Client: What is the target, and where does the binder sit?

Consultant: It is a macro domain-containing protein from Thomasclavelia spiroformis, possibly just one domain of it. The binder, a nanobody, is modelled against a site made of loops and a short stretch of helix. Every structure and binding effect here, however plausible, is computed rather than measured.

Client: The target sequence is MGFKIINGDITEIESDAIVNAANSYLRQGGGVCGAIFNKAGAKELQNECDQKGYCKPGEAIITKGYNLKAKYIIHAVGSDLS

The starting nanobody is QVQLQESGGGLVQAGGSLRLSCAASGRTVSELFMGWYRQAPGKERELVATINLNGITYYADSVRGRFTIARDNAKNTVYLQMNSLNPEDTAVYYCNAAEFDGPDGGEYHYWGQGTQVTVSS

Modelled complex:
Amino acid sequence: MGFKIINGDITEIESDAIVNAANSYLRQGGGVCGAIFNKAGAKELQNECDQKGYCKPGEAIITKGYNLKAKYIIHAVGSDLS
Amino acid sequence: QVQLQESGGGLVQAGGSLRLSCAASGRTVSELFMGWYRQAPGKERELVATINLNGITYYADSVRGRFTIARDNAKNTVYLQMNSLNPEDTAVYYCNAAEFDGPDGGEYHYWGQGTQVTVSS
Repeated sequence: MGFKIINGDITEIESDAIVNAANSYLRQGGGVCGAIFNKAGAKELQNECDQKGYCKPGEAIITKGYNLKAKYIIHAVGSDLS
Repeated sequence: QVQLQESGGGLVQAGGSLRLSCAASGRTVSELFMGWYRQAPGKERELVATINLNGITYYADSVRGRFTIARDNAKNTVYLQMNSLNPEDTAVYYCNAAEFDGPDGGEYHYWGQGTQVTVSS
């Protein structure tokens, strides 16, 4: 696997997974999070996230990518925030 | 917009039980992400338990198996049943409600004033 810096829309990257900067409640947010949800299919992605319930700071969960080119989404919650 | 009032705290012997209540007004608890946090002296506020809109619960590792969060929509109240208490559970317990503004990204939290729980050895 290589490393490449690209100037582009993360929702259009073809990959095995992309990373979402998630909140602990795994709810659709703004910015990049909002774009990921909207492109994947916000209702379906939100339903899967809601079944996970909560993700504590410093942890991550994985969901399907739905309509994204990426196959999966890694929802990572930053530590020490909120 | 949302007002939260905790009750049920107090002094209890180790091994004992308490049930905390959080009465909400202004909004229904079924529309909000309800939770309990606690803060011991000199420590940061930490999550204890949450219940999401679908009724999915989450517990901190330190309380899993001993505490139960429950929602009573008819009374617009959320409970925290605390069993097998130990001195490390001593803290001020806060009810929290969160709501999210969807695509606009707003995250809003409402807090109660807190109720003291003291567990003596």

How do they meet?

Consultant: Numbering runs sequentially along each chain, without an antibody scheme. Binder Phe33, Phe100 and His109 gather around target Tyr25, while binder Leu47, Thr50 and Tyr58 lie against target Tyr54. Binder Tyr37 hydrogen-bonds to target Tyr25, binder Asn52 hydrogen-bonds to the backbone of target Asp50, and binder Asp61 forms a salt bridge with target Lys56.

Client: Would F33R be a step backward for this binder?

Consultant: Yes, predicted binding worsens sharply. In CDR1, Phe33 rests against target Tyr25 and Arg27; with arginine, no reliable pose emerges. Trading an aromatic ring for a positive charge beside Arg27 is the likely trouble.

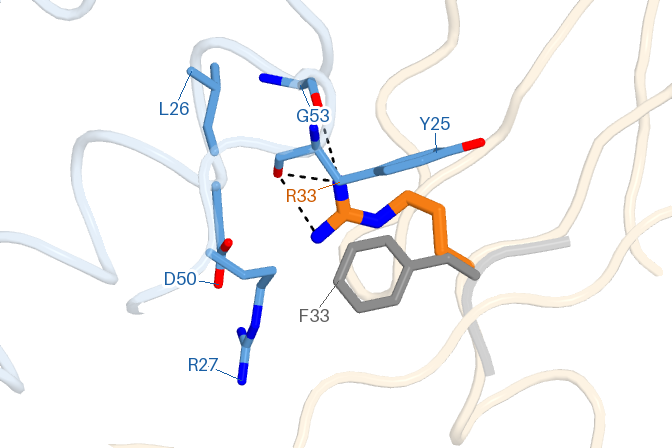
F33R, with the old side chain in gray, the new in orange, and target residues including Tyr25 and Arg27 in blue. These views use one predicted model apiece and draw its polar contacts as dashes; the text goes by what most predictions agree on, which may be fewer bonds.

Client: Rate G105F as positive, negative or null for affinity.

Consultant: Null, by prediction. Gly105 in CDR3 grazes target Gly29 and Gly30, whereas phenylalanine lies against target Gln28 and Gly29. The extra contact brings no clear benefit, so the start remains the running best.

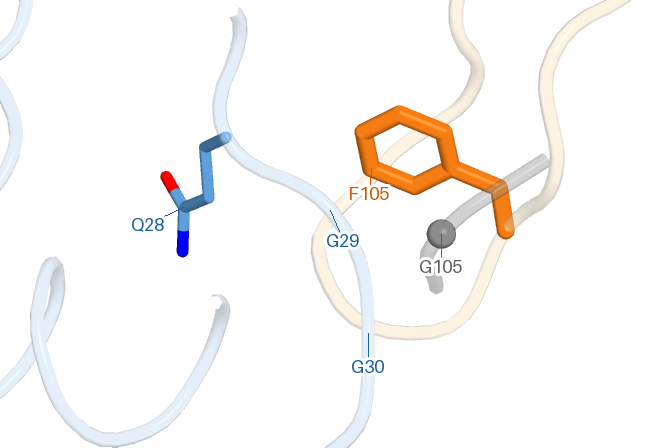
G105F beside target Gln28, Gly29 and Gly30.

Client: Gain, loss or no change from G102P?

Consultant: No change is expected. This CDR3 glycine only brushes target Gln28 and Gly29, and proline makes no lasting contact, so there seems little to lose.

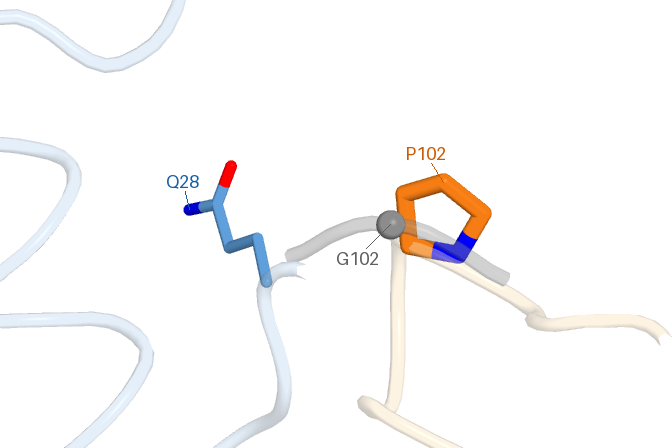
G102P near target Gln28.

Client: What's the binding verdict on N52Q?

Consultant: Unfavorable: weaker predicted binding. The longer amide moves this CDR2 residue's hydrogen bond from the backbone of target Asp50 to that of Gly53, and binder His109 leaves target Tyr25. Asparagine's reach probably suits the site better.

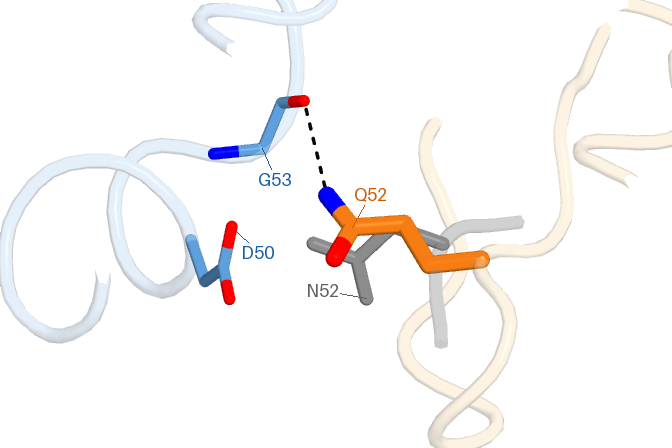
N52Q with target Asp50 and Gly53.

Client: Would Y58F set the binder back?

Consultant: No, the prediction is more like standing still. Without its hydroxyl, this CDR2 ring still meets target Tyr54 and also touches Lys56. The hydroxyl appears dispensable.

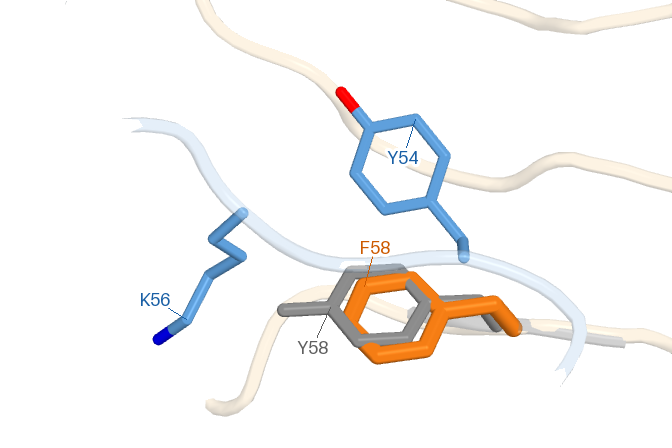
Y58F beside target Tyr54 and Lys56.

Client: Is H109Y positive, negative or null?

Consultant: Null, most likely, for computed affinity. Either ring at this CDR3 position rests on target Tyr25. New hydrogen bonds appear, from binder Tyr37 to target Tyr54 and binder Asn96 to target Tyr25, without an evident payoff.

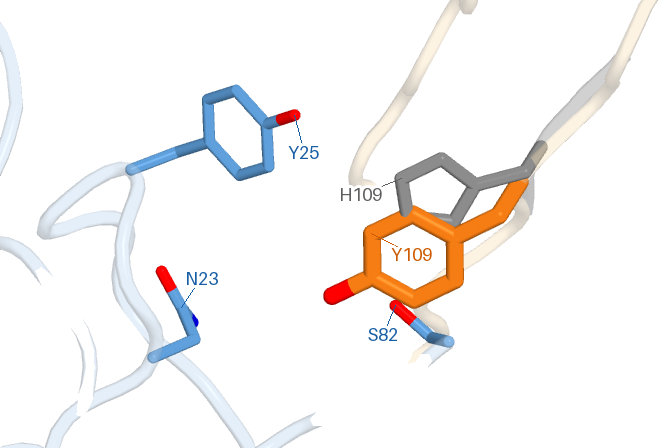
H109Y with target Asn23, Tyr25 and Ser82.

Client: Gain, loss or no change from E107Y?

Consultant: A predicted loss. Glu107 in CDR3 skims target Asn23 and Tyr25, while tyrosine settles against Tyr25. The contacts don't explain the decline.

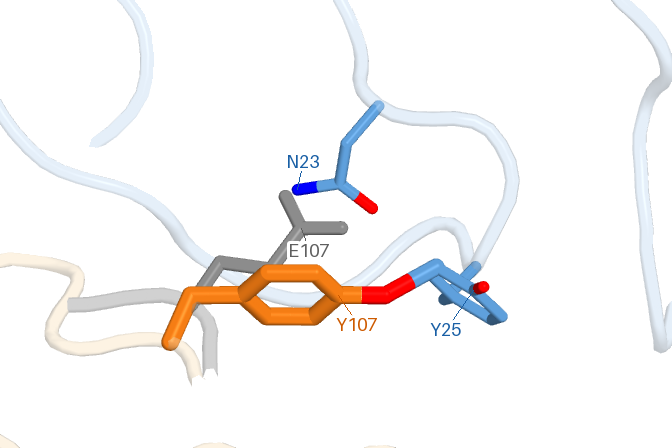
E107Y near target Asn23 and Tyr25.

Client: What's the verdict on A98V?

Consultant: Favorable: stronger predicted binding. Ala98 in CDR3 hardly reaches target Tyr25, but valine sits against the ring, plausibly filling a small hydrophobic gap. Binder Phe33 also shifts from target Arg27 toward Tyr54, and binder Asn54 gains a hydrogen bond to target Asp50, though binder Tyr37 loses its bond to Tyr25. This variant becomes the running best.

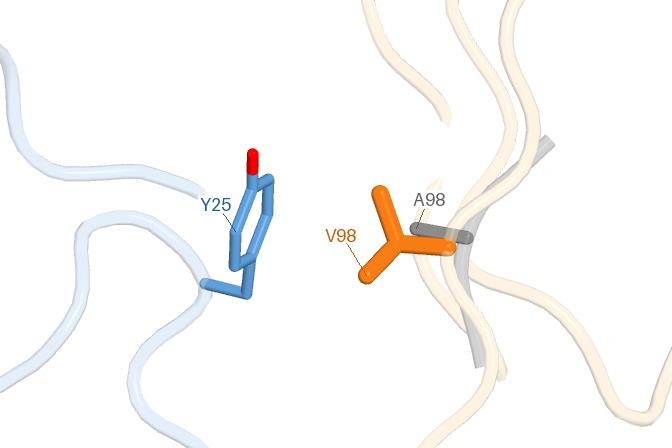
A98V beside target Tyr25.

Client: Would N52E with D104G be a step backward?

Consultant: Yes, a large one in the predictions. Previously, Asn52 donates a hydrogen bond to the backbone of target Asp50, and Asp104 in CDR3 grazes target Gly30. The variant has no dependable pose. Charged glutamate cannot donate that bond and may repel Asp50, but the two replacements can't be separated here.

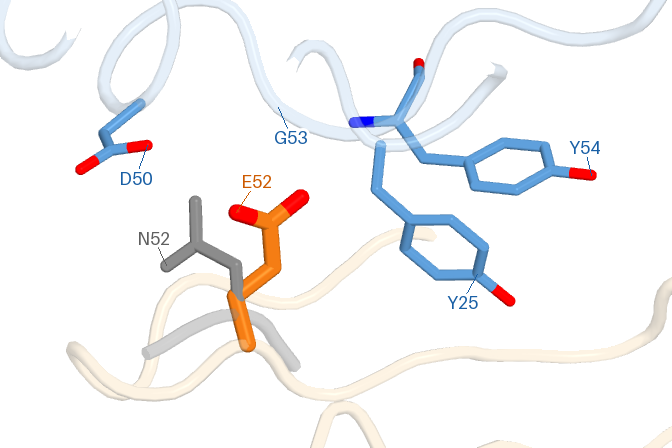
N52E among target Tyr25, Asp50, Gly53 and Tyr54.

Client: How do you rate G105K for affinity?

Consultant: Null, as modelled. Glycine's faint touch on target Gly29 and Gly30 gives way to a lysine with no stable partner. Binder Asn54 loses its hydrogen bond to target Asp50, apparently at little cost.

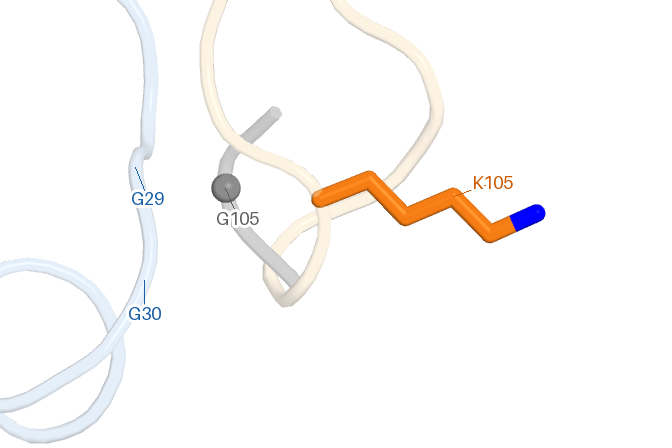
G105K near target Gly29 and Gly30.

Client: Gain, loss or no change from L53R plus N54D?

Consultant: A heavy predicted loss. In CDR2, Leu53 brushes target Arg27, and Asn54 hydrogen-bonds to target Asp50. The replacements put arginine near Arg27 and aspartate near Asp50. Like-charge repulsion is the natural inference, though each one's share is unknown.

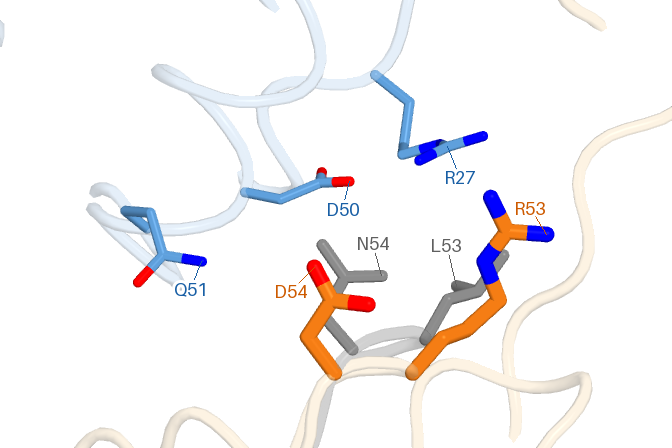
L53R and N54D with target Arg27, Asp50 and Gln51.

Client: What's the binding verdict on V98L?

Consultant: Unfavorable: much weaker in the model. Leucine touches target Tyr25 as valine does, but binder Glu107 loses its contact with that ring. The space probably accommodates valine and little more.

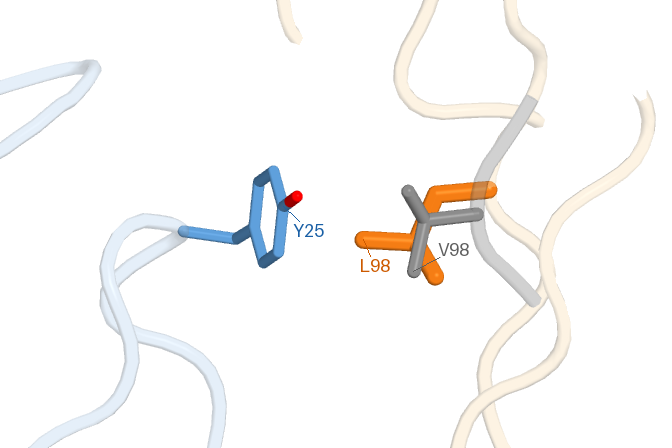
V98L beside target Tyr25.

Client: Would N52T be a step backward?

Consultant: Yes, computed binding falls steeply. Threonine leans on target Gly53 and loses the hydrogen bond to the Asp50 backbone. Binder Asn54 also leaves target Asp50, and binder Phe33 leaves target Tyr54. Together with the glutamine result, this suggests that asparagine's particular geometry anchors CDR2.

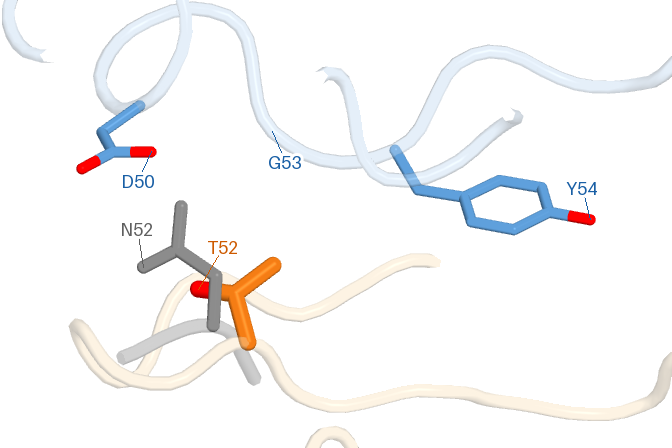
N52T with target Asp50, Gly53 and Tyr54.

Client: Rate E107I as positive, negative or null.

Consultant: Null is the prediction. In the running best, Glu107 touches target Tyr25; isoleucine meets target Asn23 instead, and binder His109 gains a hydrogen bond to Tyr25. The negative charge seems unnecessary, so its removal alone is unlikely to explain the tyrosine result.

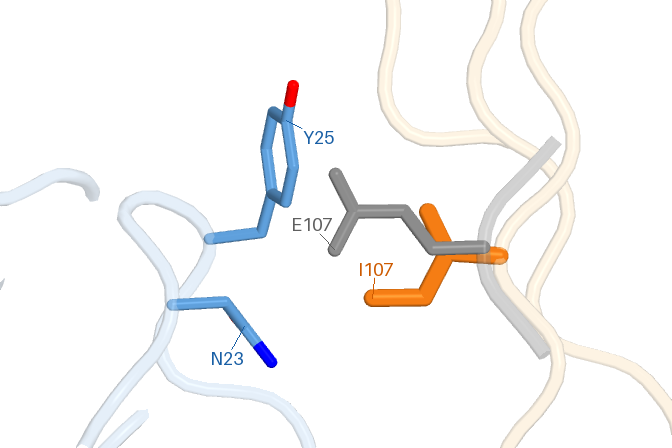
E107I near target Asn23 and Tyr25.

Client: Gain, loss or no change from G105F with G106E?

Consultant: A predicted gain. Phe105 lies along target Gln28 and Gly29, where glycine offers little, and binder Phe100 picks up target Asn23. Position 106 has no persistent target contact before or after. G105F alone was neutral on the starting design, and G106E is untested alone, so the credit stays with the pair. Replacing two glycines may steady CDR3. Both join A98V in the running best.

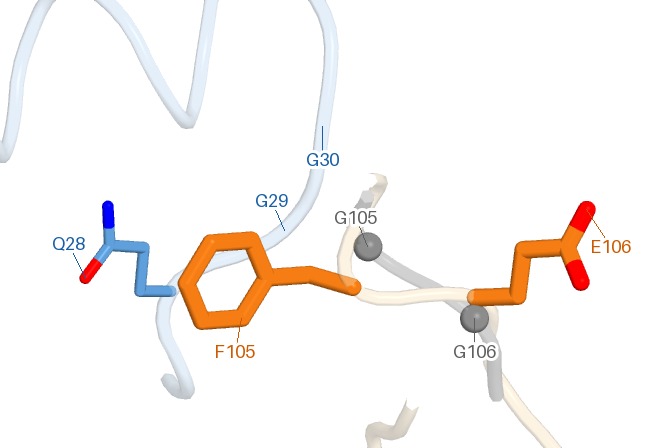
G105F and G106E beside target Gln28, Gly29 and Gly30.

Client: And the verdict on F33I with V98F?

Consultant: Unfavorable: far weaker predicted binding. Phe33 spans target Tyr25, Gly53 and Tyr54, whereas isoleucine meets Tyr25 and Arg27. Phe98 keeps valine's contact with Tyr25, but binder Phe100 and Glu107 lose theirs. Crowding at 98 would fit the leucine result, though losing the ring at 33 may also matter.

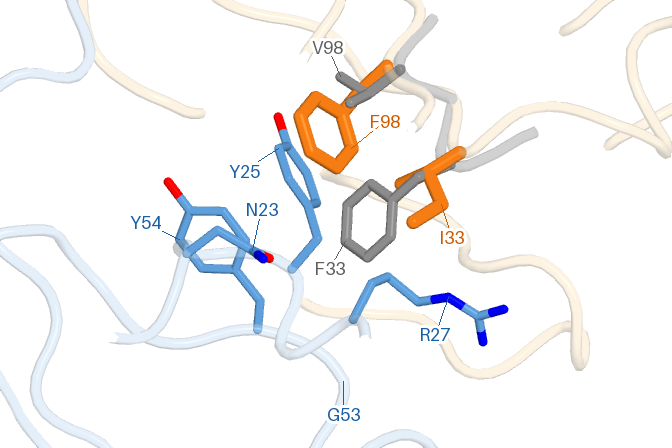
F33I and V98F among target Asn23, Tyr25, Arg27, Gly53 and Tyr54.

Client: Would Y58F be a step backward on this running best?

Consultant: No, predicted binding again holds level. Both rings contact target Tyr54 and Lys56, suggesting the aromatic face does the work. Tyr58 stays.

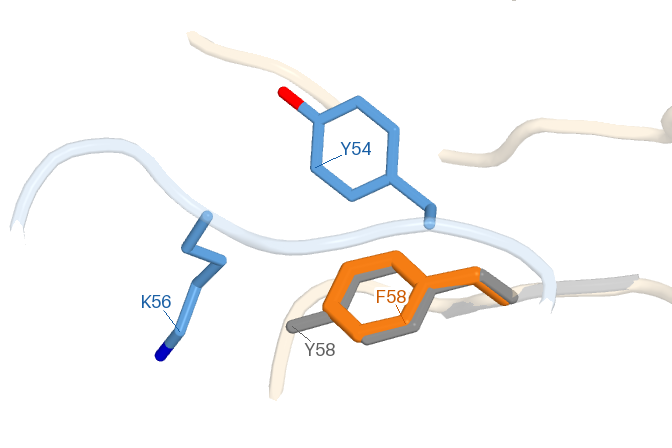
Y58F against target Tyr54 and Lys56.

Client: Is F100R positive, negative or null for affinity?

Consultant: Strongly negative, by prediction. Phe100 in CDR3 covers target Asn23, Tyr25 and Arg27. Arginine retains only Arg27 of these and hydrogen-bonds to the backbone of target Gln28. That bond apparently cannot repay the lost packing and the pairing of positive charges.

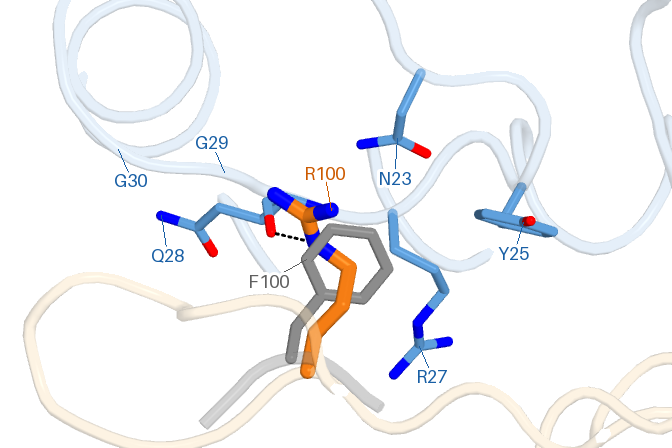
F100R with target Asn23, Tyr25, Arg27 and Gln28.

Client: Gain, loss or no change from N54P?

Consultant: A gain is predicted. Binder Asn54 now rests on target Asp50 without a hydrogen bond, and proline does likewise. The contacts don't account for the improvement; proline may stiffen CDR2 in a suitable shape. It is carried forward.

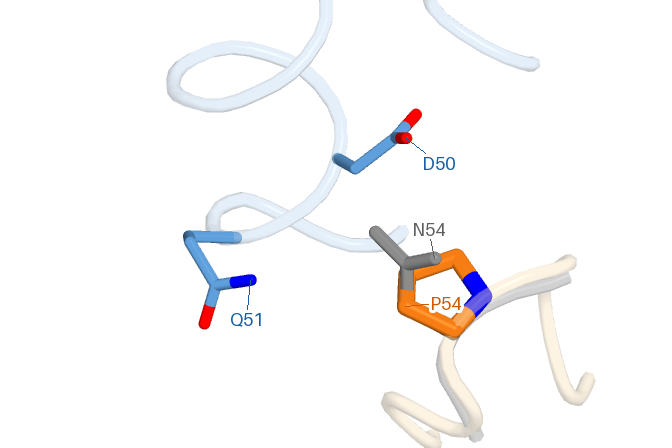
N54P beside target Asp50 and Gln51.

Client: Which design is best overall?

Consultant: The one carrying N54P, A98V, G105F and G106E. It has a confidently modelled interface and is predicted to bind far better than the start.

Its sequence is QVQLQESGGGLVQAGGSLRLSCAASGRTVSELFMGWYRQAPGKERELVATINLPGITYYADSVRGRFTIARDNAKNTVYLQMNSLNPEDTAVYYCNAVEFDGPDFEEYHYWGQGTQVTVSS

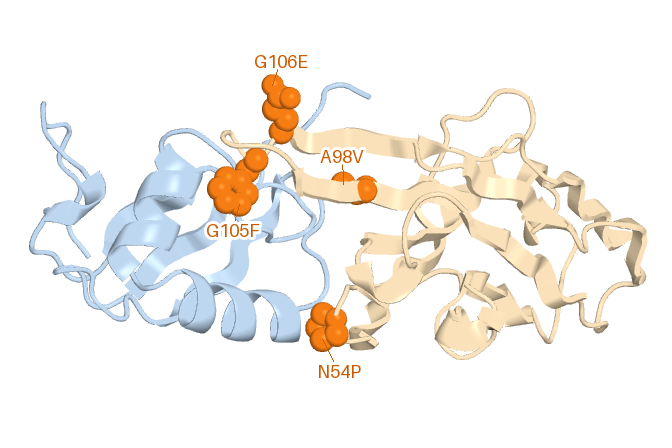
The final complex, with the target pale blue, the binder pale orange and side chains that differ from the start as orange spheres.

Client: So what does this target want from a binder?

Consultant: The predictions favor close hydrophobic packing around its two tyrosines. Target Tyr25 is best served by phenylalanine at binder positions 33 and 100 and a compact valine at 98, with histidine or tyrosine at 109. Target Tyr54 takes binder Phe33, Leu47 and either aromatic ring tried at 58.

In CDR2, they favor Asn52 for its hydrogen bond to the backbone of target Asp50, and proline at 54 against that same residue. In CDR3, they favor Phe105 paired with Glu106, the ring lying along target Gln28 and Gly29.

They argue against positive charge near target Arg27, negative charge near target Asp50, anything bulkier than valine at binder position 98, and tyrosine at 107. Added contacts alone do not reliably improve predicted binding.